# A strand arginine and its surroundings: a minibinder on a bacterial nucleoside deaminase

An arginine standing in a strand, with a histidine nearby and a run of small and greasy residues alongside, gives this site its character. It offers a binder positive charge, exposed backbone and a hydrophobic surface within a short span. The target is a nucleoside deaminase from Bacteria, a member of a family that removes amino groups from nucleosides. The binder is a helical minibinder of 85 residues.

Target sequence: MSTPAGARDHEPFIRAAIQEAAAAQEAGNPPFGAVLVGPDGAVMERAANTEAETGDCTGHAETNLVRVATQRHGDETLRDATLYASTEPCAMCAGAIFWARIGRVVFGLRAERLYEMKGNAGRQLSLSCREVLDRGNHAVAVVGPVLEDEAAAVFEEGGQ

Starting binder: MSEEKRVKIFEDYLEKMYEQLFYQKDYPPSPQSLLKIYKAAKEALDNLSEEQKEKYKKDGTVKEYFEALEEILRENGLLEEEKKQ

In silico complex, binder last:
């Protein structure tokens, strides 16, 4: 089995998404971050959760990123781009990623693991991003978890 | 669209096929997701020049990825076995 030439290393971009999550947390928001990376490896967009800051319950990192990205980039560019999320996108954000025509999503921490870390407390939308994206009529590749322990550290006690 | 761009699009799908088939064995994609990637990859291949098509059809890695994916799809009833008429 051969790895294709020039296969991307996802870890640096997951770390960038984790940095956005940490910045969200420092700003008083839930610690979620995302970056969008083009086929050439350039970071095209960055976003963080802004829910507490704005009072907008839809202010998830991935949805914030999609809003900006679709205003700035065409469908062909987004099809060839990868969205990196510090945590597995929820069903709402998966829908946003689908409508954006982003061709690949890579995530750090699984949603199921996050729910367990929180004691299964609070709102849990247990329809996975893979399940949502499976129902669409175009492909969105899903990769994850990647650097799951690093992504989880943002949520640990004393880590804010 | 230039041939270089068409090749890049196809090679992006080869990377996605590799990731879905081999990179994350503990988190396999659904057969439906694989079917969508398969169809997109086949279309991207078909859009290449005849020279590039012949190049990739002889490539052992490309053959390996398509064969692995096709076997999964057939096992799940999403790609028929070759029929003899």
């Amino acid at each position: 089995m051969s790895t294709p030439a020039g296969a991307r290393d996802h870890e640096p971009f997951i770390r960038a998404a984790i940095q956005e999550a940490a910045a969200a947390q420092e700003a008083g928001n839930p610690p979620f971050g995302a970056v969008l990376v083009g086929p050439d490896g350039a970071v095209m967009e960055r976003a963080a959760n802004t829910e507490a800051e704005t009072g907008d319950c839809t202010g998830h990192a991935e949805t914030n990123l999609v809003r900006v990205a679709t205003q700035r980039h065409g469908d062909e560019t987004l099809r060839d781009a990868t969205l990196y999320a510090s945590t597995e996108p929820c069903a709402m954000c998966a829908g946003a990623i689908f409508w954006a025509r982003i061709g690949r999503v890579v995530f750090g921490l699984r949603a199921e693991r996050l729910y367990e870390m929180k004691g299964n407390a609070g709102r849990q939308l247990s329809l996975s991003c893979r399940e949502v994206l499976d129902r669409g009529n175009h492909a969105v590749a899903v990769v994850g978890p990647v650097l799951e322990d690093e992504a989880a550290a943002v949520f640990e006690e004393g880590g804010q | 669209m230039s041939e270089e761009k068409r090749v890049k699009i196809f090679e992006d799908y080869l990377e996605k096929m590799y990731e879905q088939l081999f990179y994350q064995k503990d988190y396999p994609p659904s057969p439906q997701s694989l079917l969508k990637i398969y169809k997109a990859a086949k279309e991207a291949l078909d859009n290449l020049s005849e020279e590039q098509k012949e190049k990739y059809k002889k490539d052992g890695t490309v053959k390996e990825y398509f064969e692995a994916l096709e076997e999964i799809l057939r096992e799940n009833g999403l790609l028929e076995e070759e029929k003899k008429q």

Each effect on binding described here is a computed judgement, drawn from how a structure prediction model scored the interface. The structures are predicted too; nothing has been measured.

The distinctive arginine is the target's R104. In the starting model, helix 1 of the binder brings two acids to it, E15 and E19, and E19 also hydrogen-bonds to the target's H10. Next to them, binder Q20 and Q24 reach the backbone of the target strand at V142 and G144. The binder's Y27 and S30 sit in a loop by R110, R130 and D134, K36 on helix 2 holds the backbone around L133 to G136, and helix 4 rests on the target's first residues.

## The target's N-terminal tail

The first variant carries E64Q, on binder helix 4. It ranks level with the parent, which stays in place. E64 packs against the target's M1, while Q64 only grazes M1 and S2. The swap removes a charge but keeps a similar size, and no charged partner is lost, which may be why so little changes. Neighbouring T61 and Y65 are also placed to hold this tail.

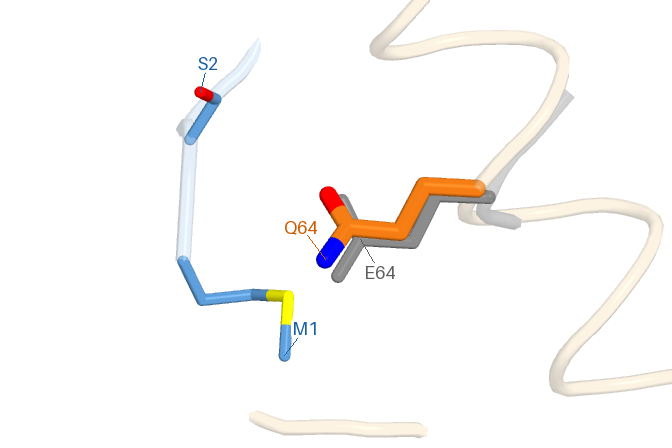
Close-up of E64Q, with the old side chain in gray, the new one in orange and the target's M1 and S2 in blue. In every panel, a dashed line is a polar contact in that particular model; the text counts only contacts that most of the models share.

## The start of helix 1, near P39 and D80

K8E reverses a charge near the start of binder helix 1. Predicted affinity is essentially unchanged, and the parent keeps K8. That lysine packs on the target's P39; E8 finds no lasting partner. Elsewhere, binder K5 forms a salt bridge with D80, Y23 packs on V146, and the backbone of Y27 hydrogen-bonds to R130. These gains possibly offset the lost contact.

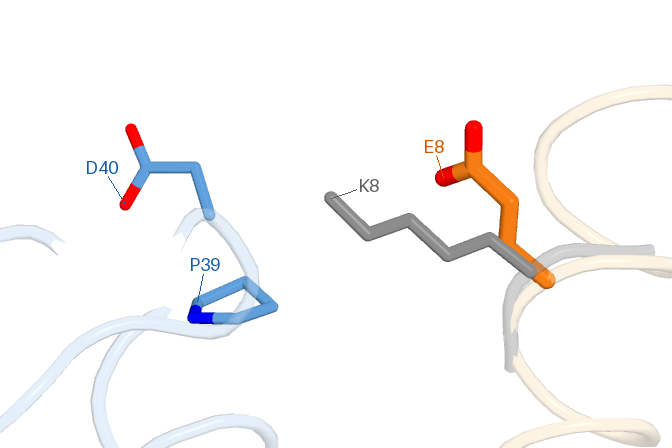
Close-up of K8E, with the target's P39 and D40 drawn.

One position along, I9D puts an acid where the parent has a greasy side chain. This variant, too, ranks about the same, so I9 remains. The isoleucine makes only slight contact with the target's R79 and D80, whereas D9 brings a negative charge close to D80, itself negative. Such a pairing would normally be unfavourable, and the contacts do not fully explain why it costs so little. Binder K16 does gain packing on R104.

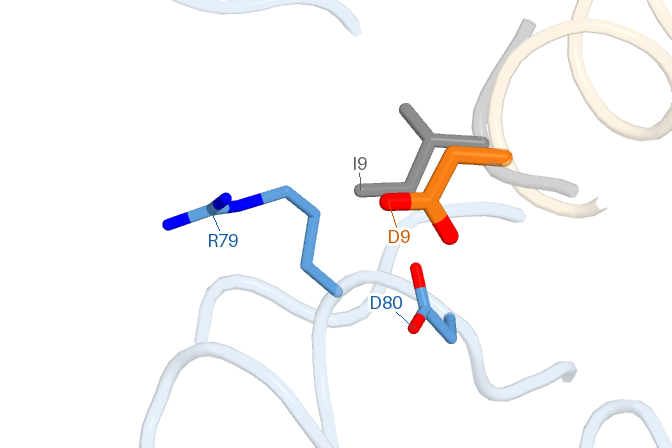
Close-up of I9D, with the target's R79 and D80 drawn.

## Helix 1 across the strand

The next variant joins four swaps, Y13R/F22W/Y23L/I37T, three on helix 1 and one on helix 2. It ranks worse, and the parent is kept. Before the change, F22 packs on the target's M1 and Y23 on V143, while Y13 lightly touches R79 and I37 lightly touches A139 and A141. Afterwards the model cannot settle on a placement for the binder, so the new contacts cannot be read. Several apolar or aromatic surfaces change together, and the harm cannot be assigned to any one of them.

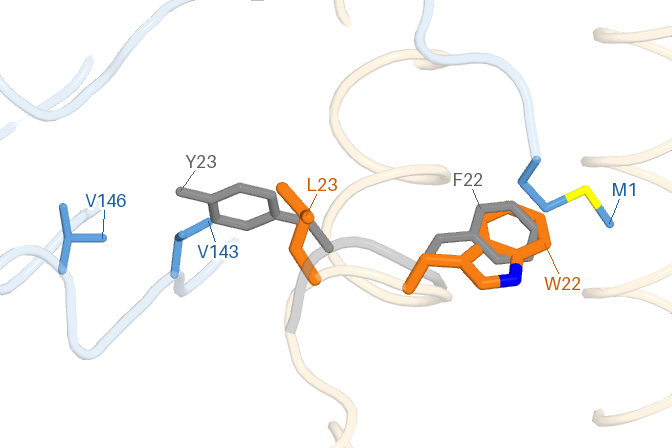
Close-up of F22W and Y23L from the four-swap variant, with the target's M1, V143 and V146 drawn.

Q20E changes a single side chain in the middle of helix 1. Predicted affinity falls sharply, and Q20 stays. In the parent, this glutamine's side chain hydrogen-bonds to the backbone of the target's V142. With glutamate there, the predicted complex loses its definition. The two side chains are almost the same size, so the likely culprit is the added negative charge in place of a neutral amide.

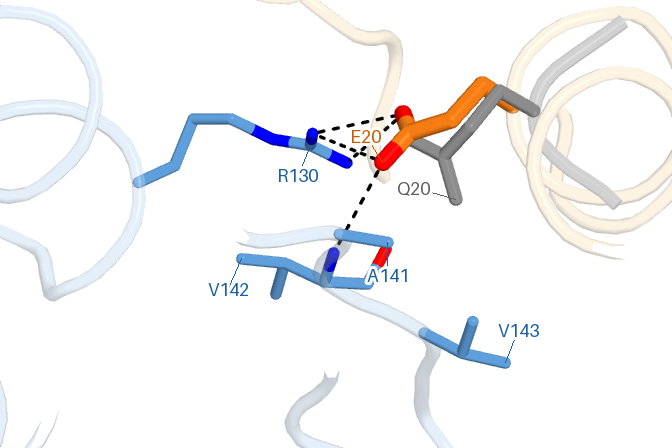
Close-up of Q20E, with the target's R130, A141, V142 and V143 drawn.

One helical turn further on, Q24M trades a polar side chain for a greasy one. The variant ranks better and becomes the new parent. Q24 hydrogen-bonds to the backbone of V142 and G144 and packs on V143; M24 gives up those hydrogen bonds and packs on V143 and G144. Methionine's apolar character plausibly suits this patch. Other contacts shift as well: Q20 now hydrogen-bonds to R130, as does the backbone of Y27, and P29 packs on R130. Binder D12 no longer sits near the like-charged D80, though E19 loses its packing on R104.

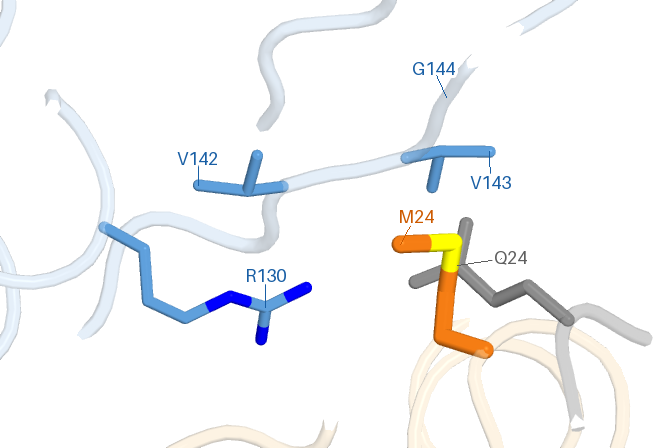
Close-up of Q24M, with the target's R130, V142, V143 and G144 drawn.

## The loop beside R130

D26K reverses a charge in the loop after helix 1. Alone on this parent, it ranks worse, and D26 is retained. Neither side chain has a steady contact with the target, so any effect is indirect. In the variant, M24 loses its packing on V143, F22 loses M1 and E15 loses A7, while D12 returns to the neighbourhood of D80. Y18 does gain packing on M1 and S2. The losses may outweigh that gain, but nothing at position 26 itself explains the fall.

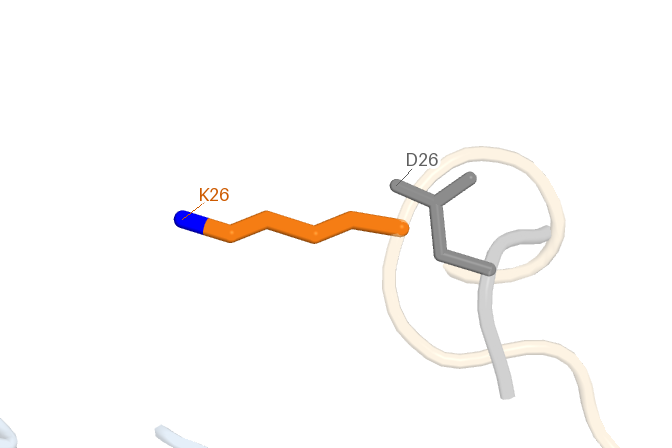
Close-up of D26K; no target residue lies close enough to be drawn.

P29Y replaces a loop proline with a large aromatic residue. Predicted affinity drops by a wide margin, and the proline stays. P29 packs on the target's R130 in the parent; with Y29, no dependable arrangement of the two chains emerges. Tyrosine's much greater bulk is a reasonable suspect in a loop that lies against the target.

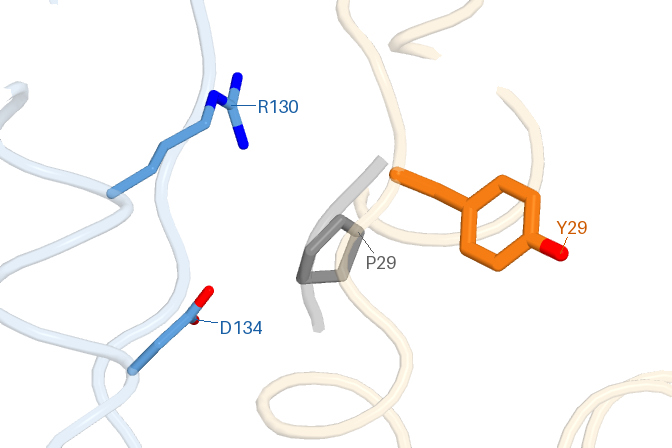
Close-up of P29Y, with the target's R130 and D134 drawn.

## R104 and its neighbours

E19Y places an aromatic ring where an acid faces the strand arginine. The variant ranks far worse, and E19 remains. In the parent, E19 forms a salt bridge with the target's R104, hydrogen-bonds to H10 and packs on V143. Y19 leaves the model without a settled interface. Tyrosine is polar enough to hydrogen-bond but carries no negative charge to balance R104, which probably accounts for much of the loss.

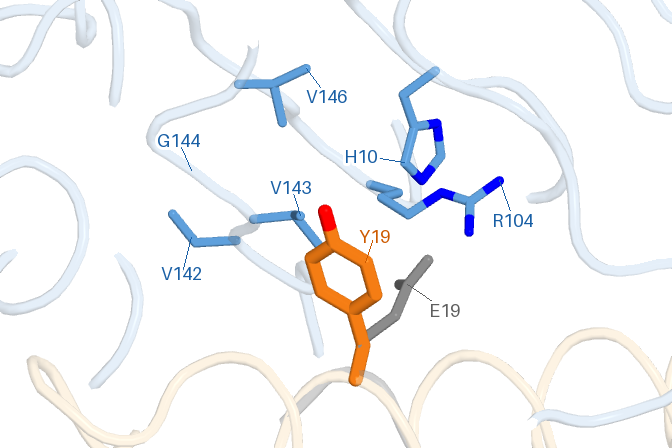
Close-up of E19Y, with the variant laid onto the earlier design's pose and the target's H10, R104, V142, V143, G144 and V146 drawn.

Back on helix 4, E64P puts a proline at the site of the first swap. It ranks on a par with the parent, which is left unchanged. Both E64 and P64 pack on the target's M1. Since that contact survives, the flat result is unsurprising, and it agrees with E64Q: neither the charge nor the exact shape seems to matter much here.

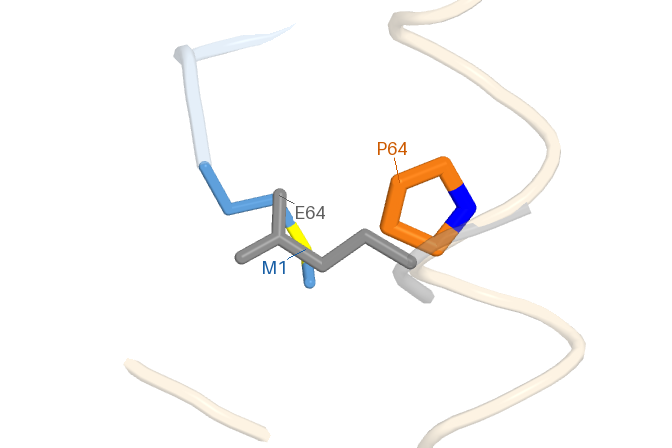
Close-up of E64P, with the target's M1 drawn.

Q20R tests the opposite charge at the glutamine beside the strand. Predicted affinity again falls steeply, and Q20 holds its place. In this parent, Q20 hydrogen-bonds to R130 and to the backbone of V142, and packs on A141. Arginine is longer, and its positive charge would sit near that of R130; the predicted pose is lost. Together with Q20E, this suggests that the position favours a neutral amide over either charge.

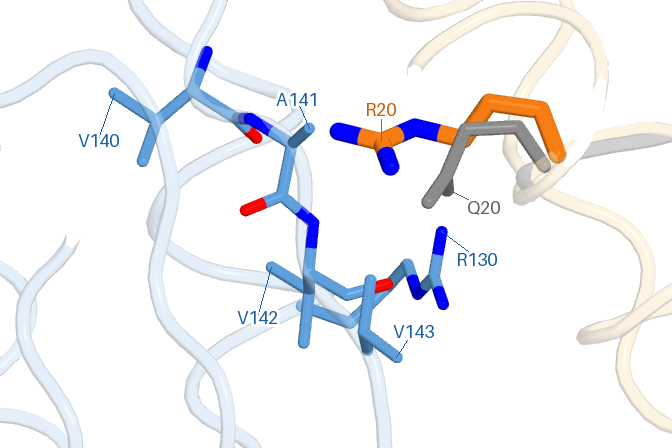
Close-up of Q20R, with the variant laid onto the earlier design's pose and the target's R130, V140, A141, V142 and V143 drawn.

## The E76 and D80 corner, and across to M1

Four swaps arrive together in K5R/V7I/F22K/D26K. The variant ranks better and becomes the parent. K5 barely reaches the target's D80; R5 forms a salt bridge with it, though it also lies near the like-charged R79. V7 and I7 make no steady contact. F22 packs on M1, whereas K22 only brushes it, and K26 now packs on P145. Y18 gains packing on M1 and a hydrogen bond to T3, and E19 regains packing on R104, while M24 loses V143 and G144 and P29 loses R130. The new salt bridge is an attractive explanation, but the swaps are not separated. D26K, unfavourable alone, is evidently acceptable in this company.

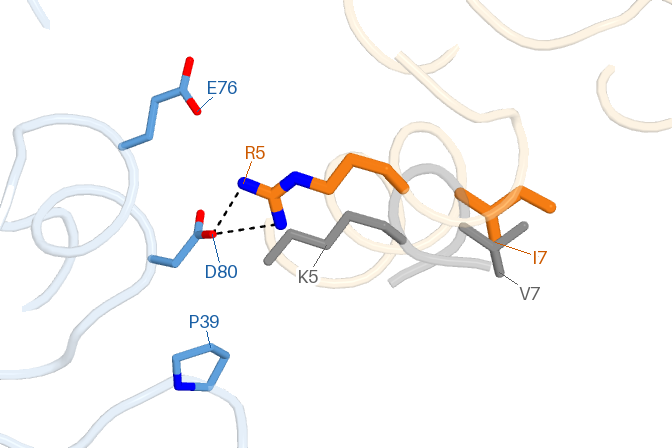
Close-up of K5R and V7I from the four-swap variant, with the target's P39, E76 and D80 drawn.

K8F puts an aromatic ring near P39. It improves the predicted ranking, and F8 is carried forward. K8 scarcely touches P39 in this parent; F8 packs on both P39 and D80. A phenylalanine offers proline a broad apolar surface, which fits the gain.

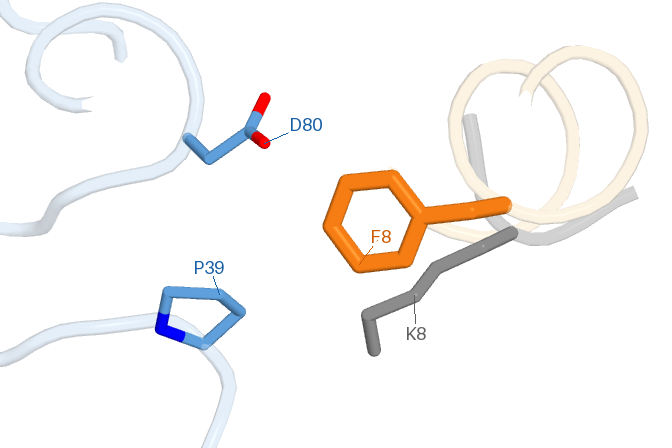
Close-up of K8F, with the target's P39 and D80 drawn.

K22S shortens the side chain facing the target's M1. The variant ranks better still, and S22 enters the parent. Both K22 and S22 only skim M1, so direct contact does not explain the gain. Next door, however, Y23 now packs on P145 and hydrogen-bonds to its backbone. The benefit may come through that neighbour.

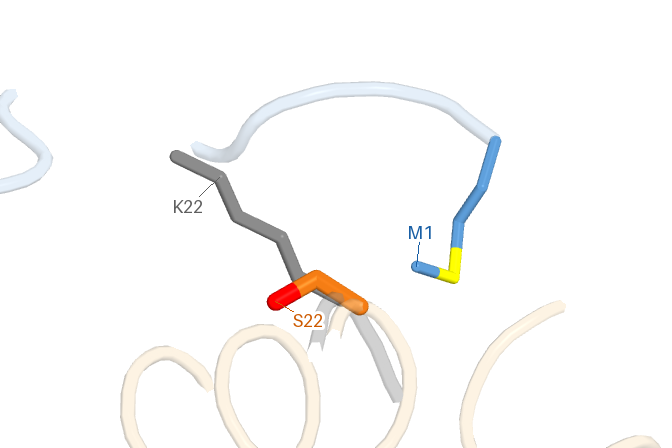
Close-up of K22S, with the target's M1 drawn.

R5V removes the positive charge near the start of helix 1. Predicted affinity falls far below the parent's, and R5 is kept. This arginine packs on the target's E76 and forms salt bridges with E76 and D80. V5 has no steady contact, and D12 again lies near D80 with nothing gained in return. Losing a positive charge that faces two acids is the simplest reading.

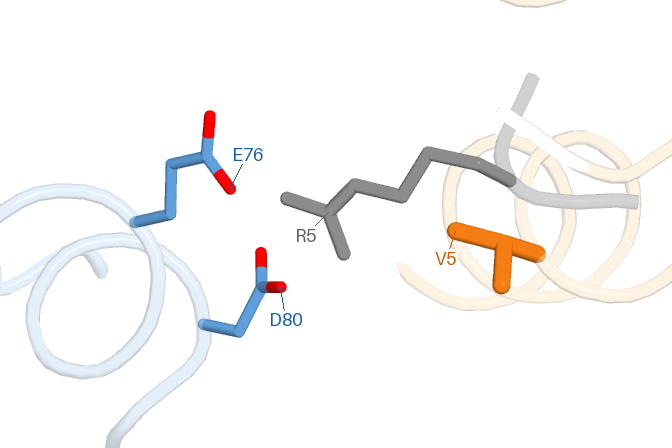
Close-up of R5V, with the target's E76 and D80 drawn.

The best design overall is therefore the parent that keeps R5. It carries K5R, V7I, K8F, F22S, Q24M and D26K relative to the start, and ranks far better in prediction.

Final binder: MSEERRIFIFEDYLEKMYEQLSYMKKYPPSPQSLLKIYKAAKEALDNLSEEQKEKYKKDGTVKEYFEALEEILRENGLLEEEKKQ

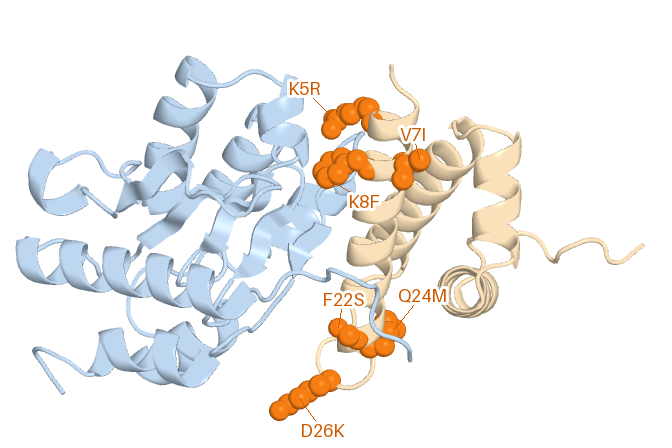
The whole final complex, with the target in pale blue, the binder in pale orange and the side chains that differ from the start as orange spheres.

## What this target wants from a binder

The predictions favor a helix that matches the target's charges in order. Near its start, position 5 should carry a positive charge for E76 and D80: arginine serves well, and valine is strongly disfavored. Position 8 gains from an aromatic side chain against P39, while lysine and glutamate there rank alike.

Mid-helix, position 19 should keep its acid for R104 and H10, with E15 adding a second salt bridge to R104. Position 20 should stay glutamine, since either charge is heavily penalised. Position 24 favors methionine over glutamine, though its packing on the strand comes and goes between models. Position 22 does not need a large side chain; serine does better than lysine, perhaps by helping Y23 reach P145.

In the loop, proline at 29 is much preferred to tyrosine. Lysine at 26 depends on its surroundings, being unfavourable alone but accepted alongside other swaps. Position 64 tolerates glutamate, glutamine or proline. Y18, K36 and Y65 make repeated or extensive contacts in the models and look worth keeping, but no swap tests them.

Above all, the predictions advise against disturbing the charge balance at R104, the neutral amide beside V142 or the positive charge facing E76 and D80.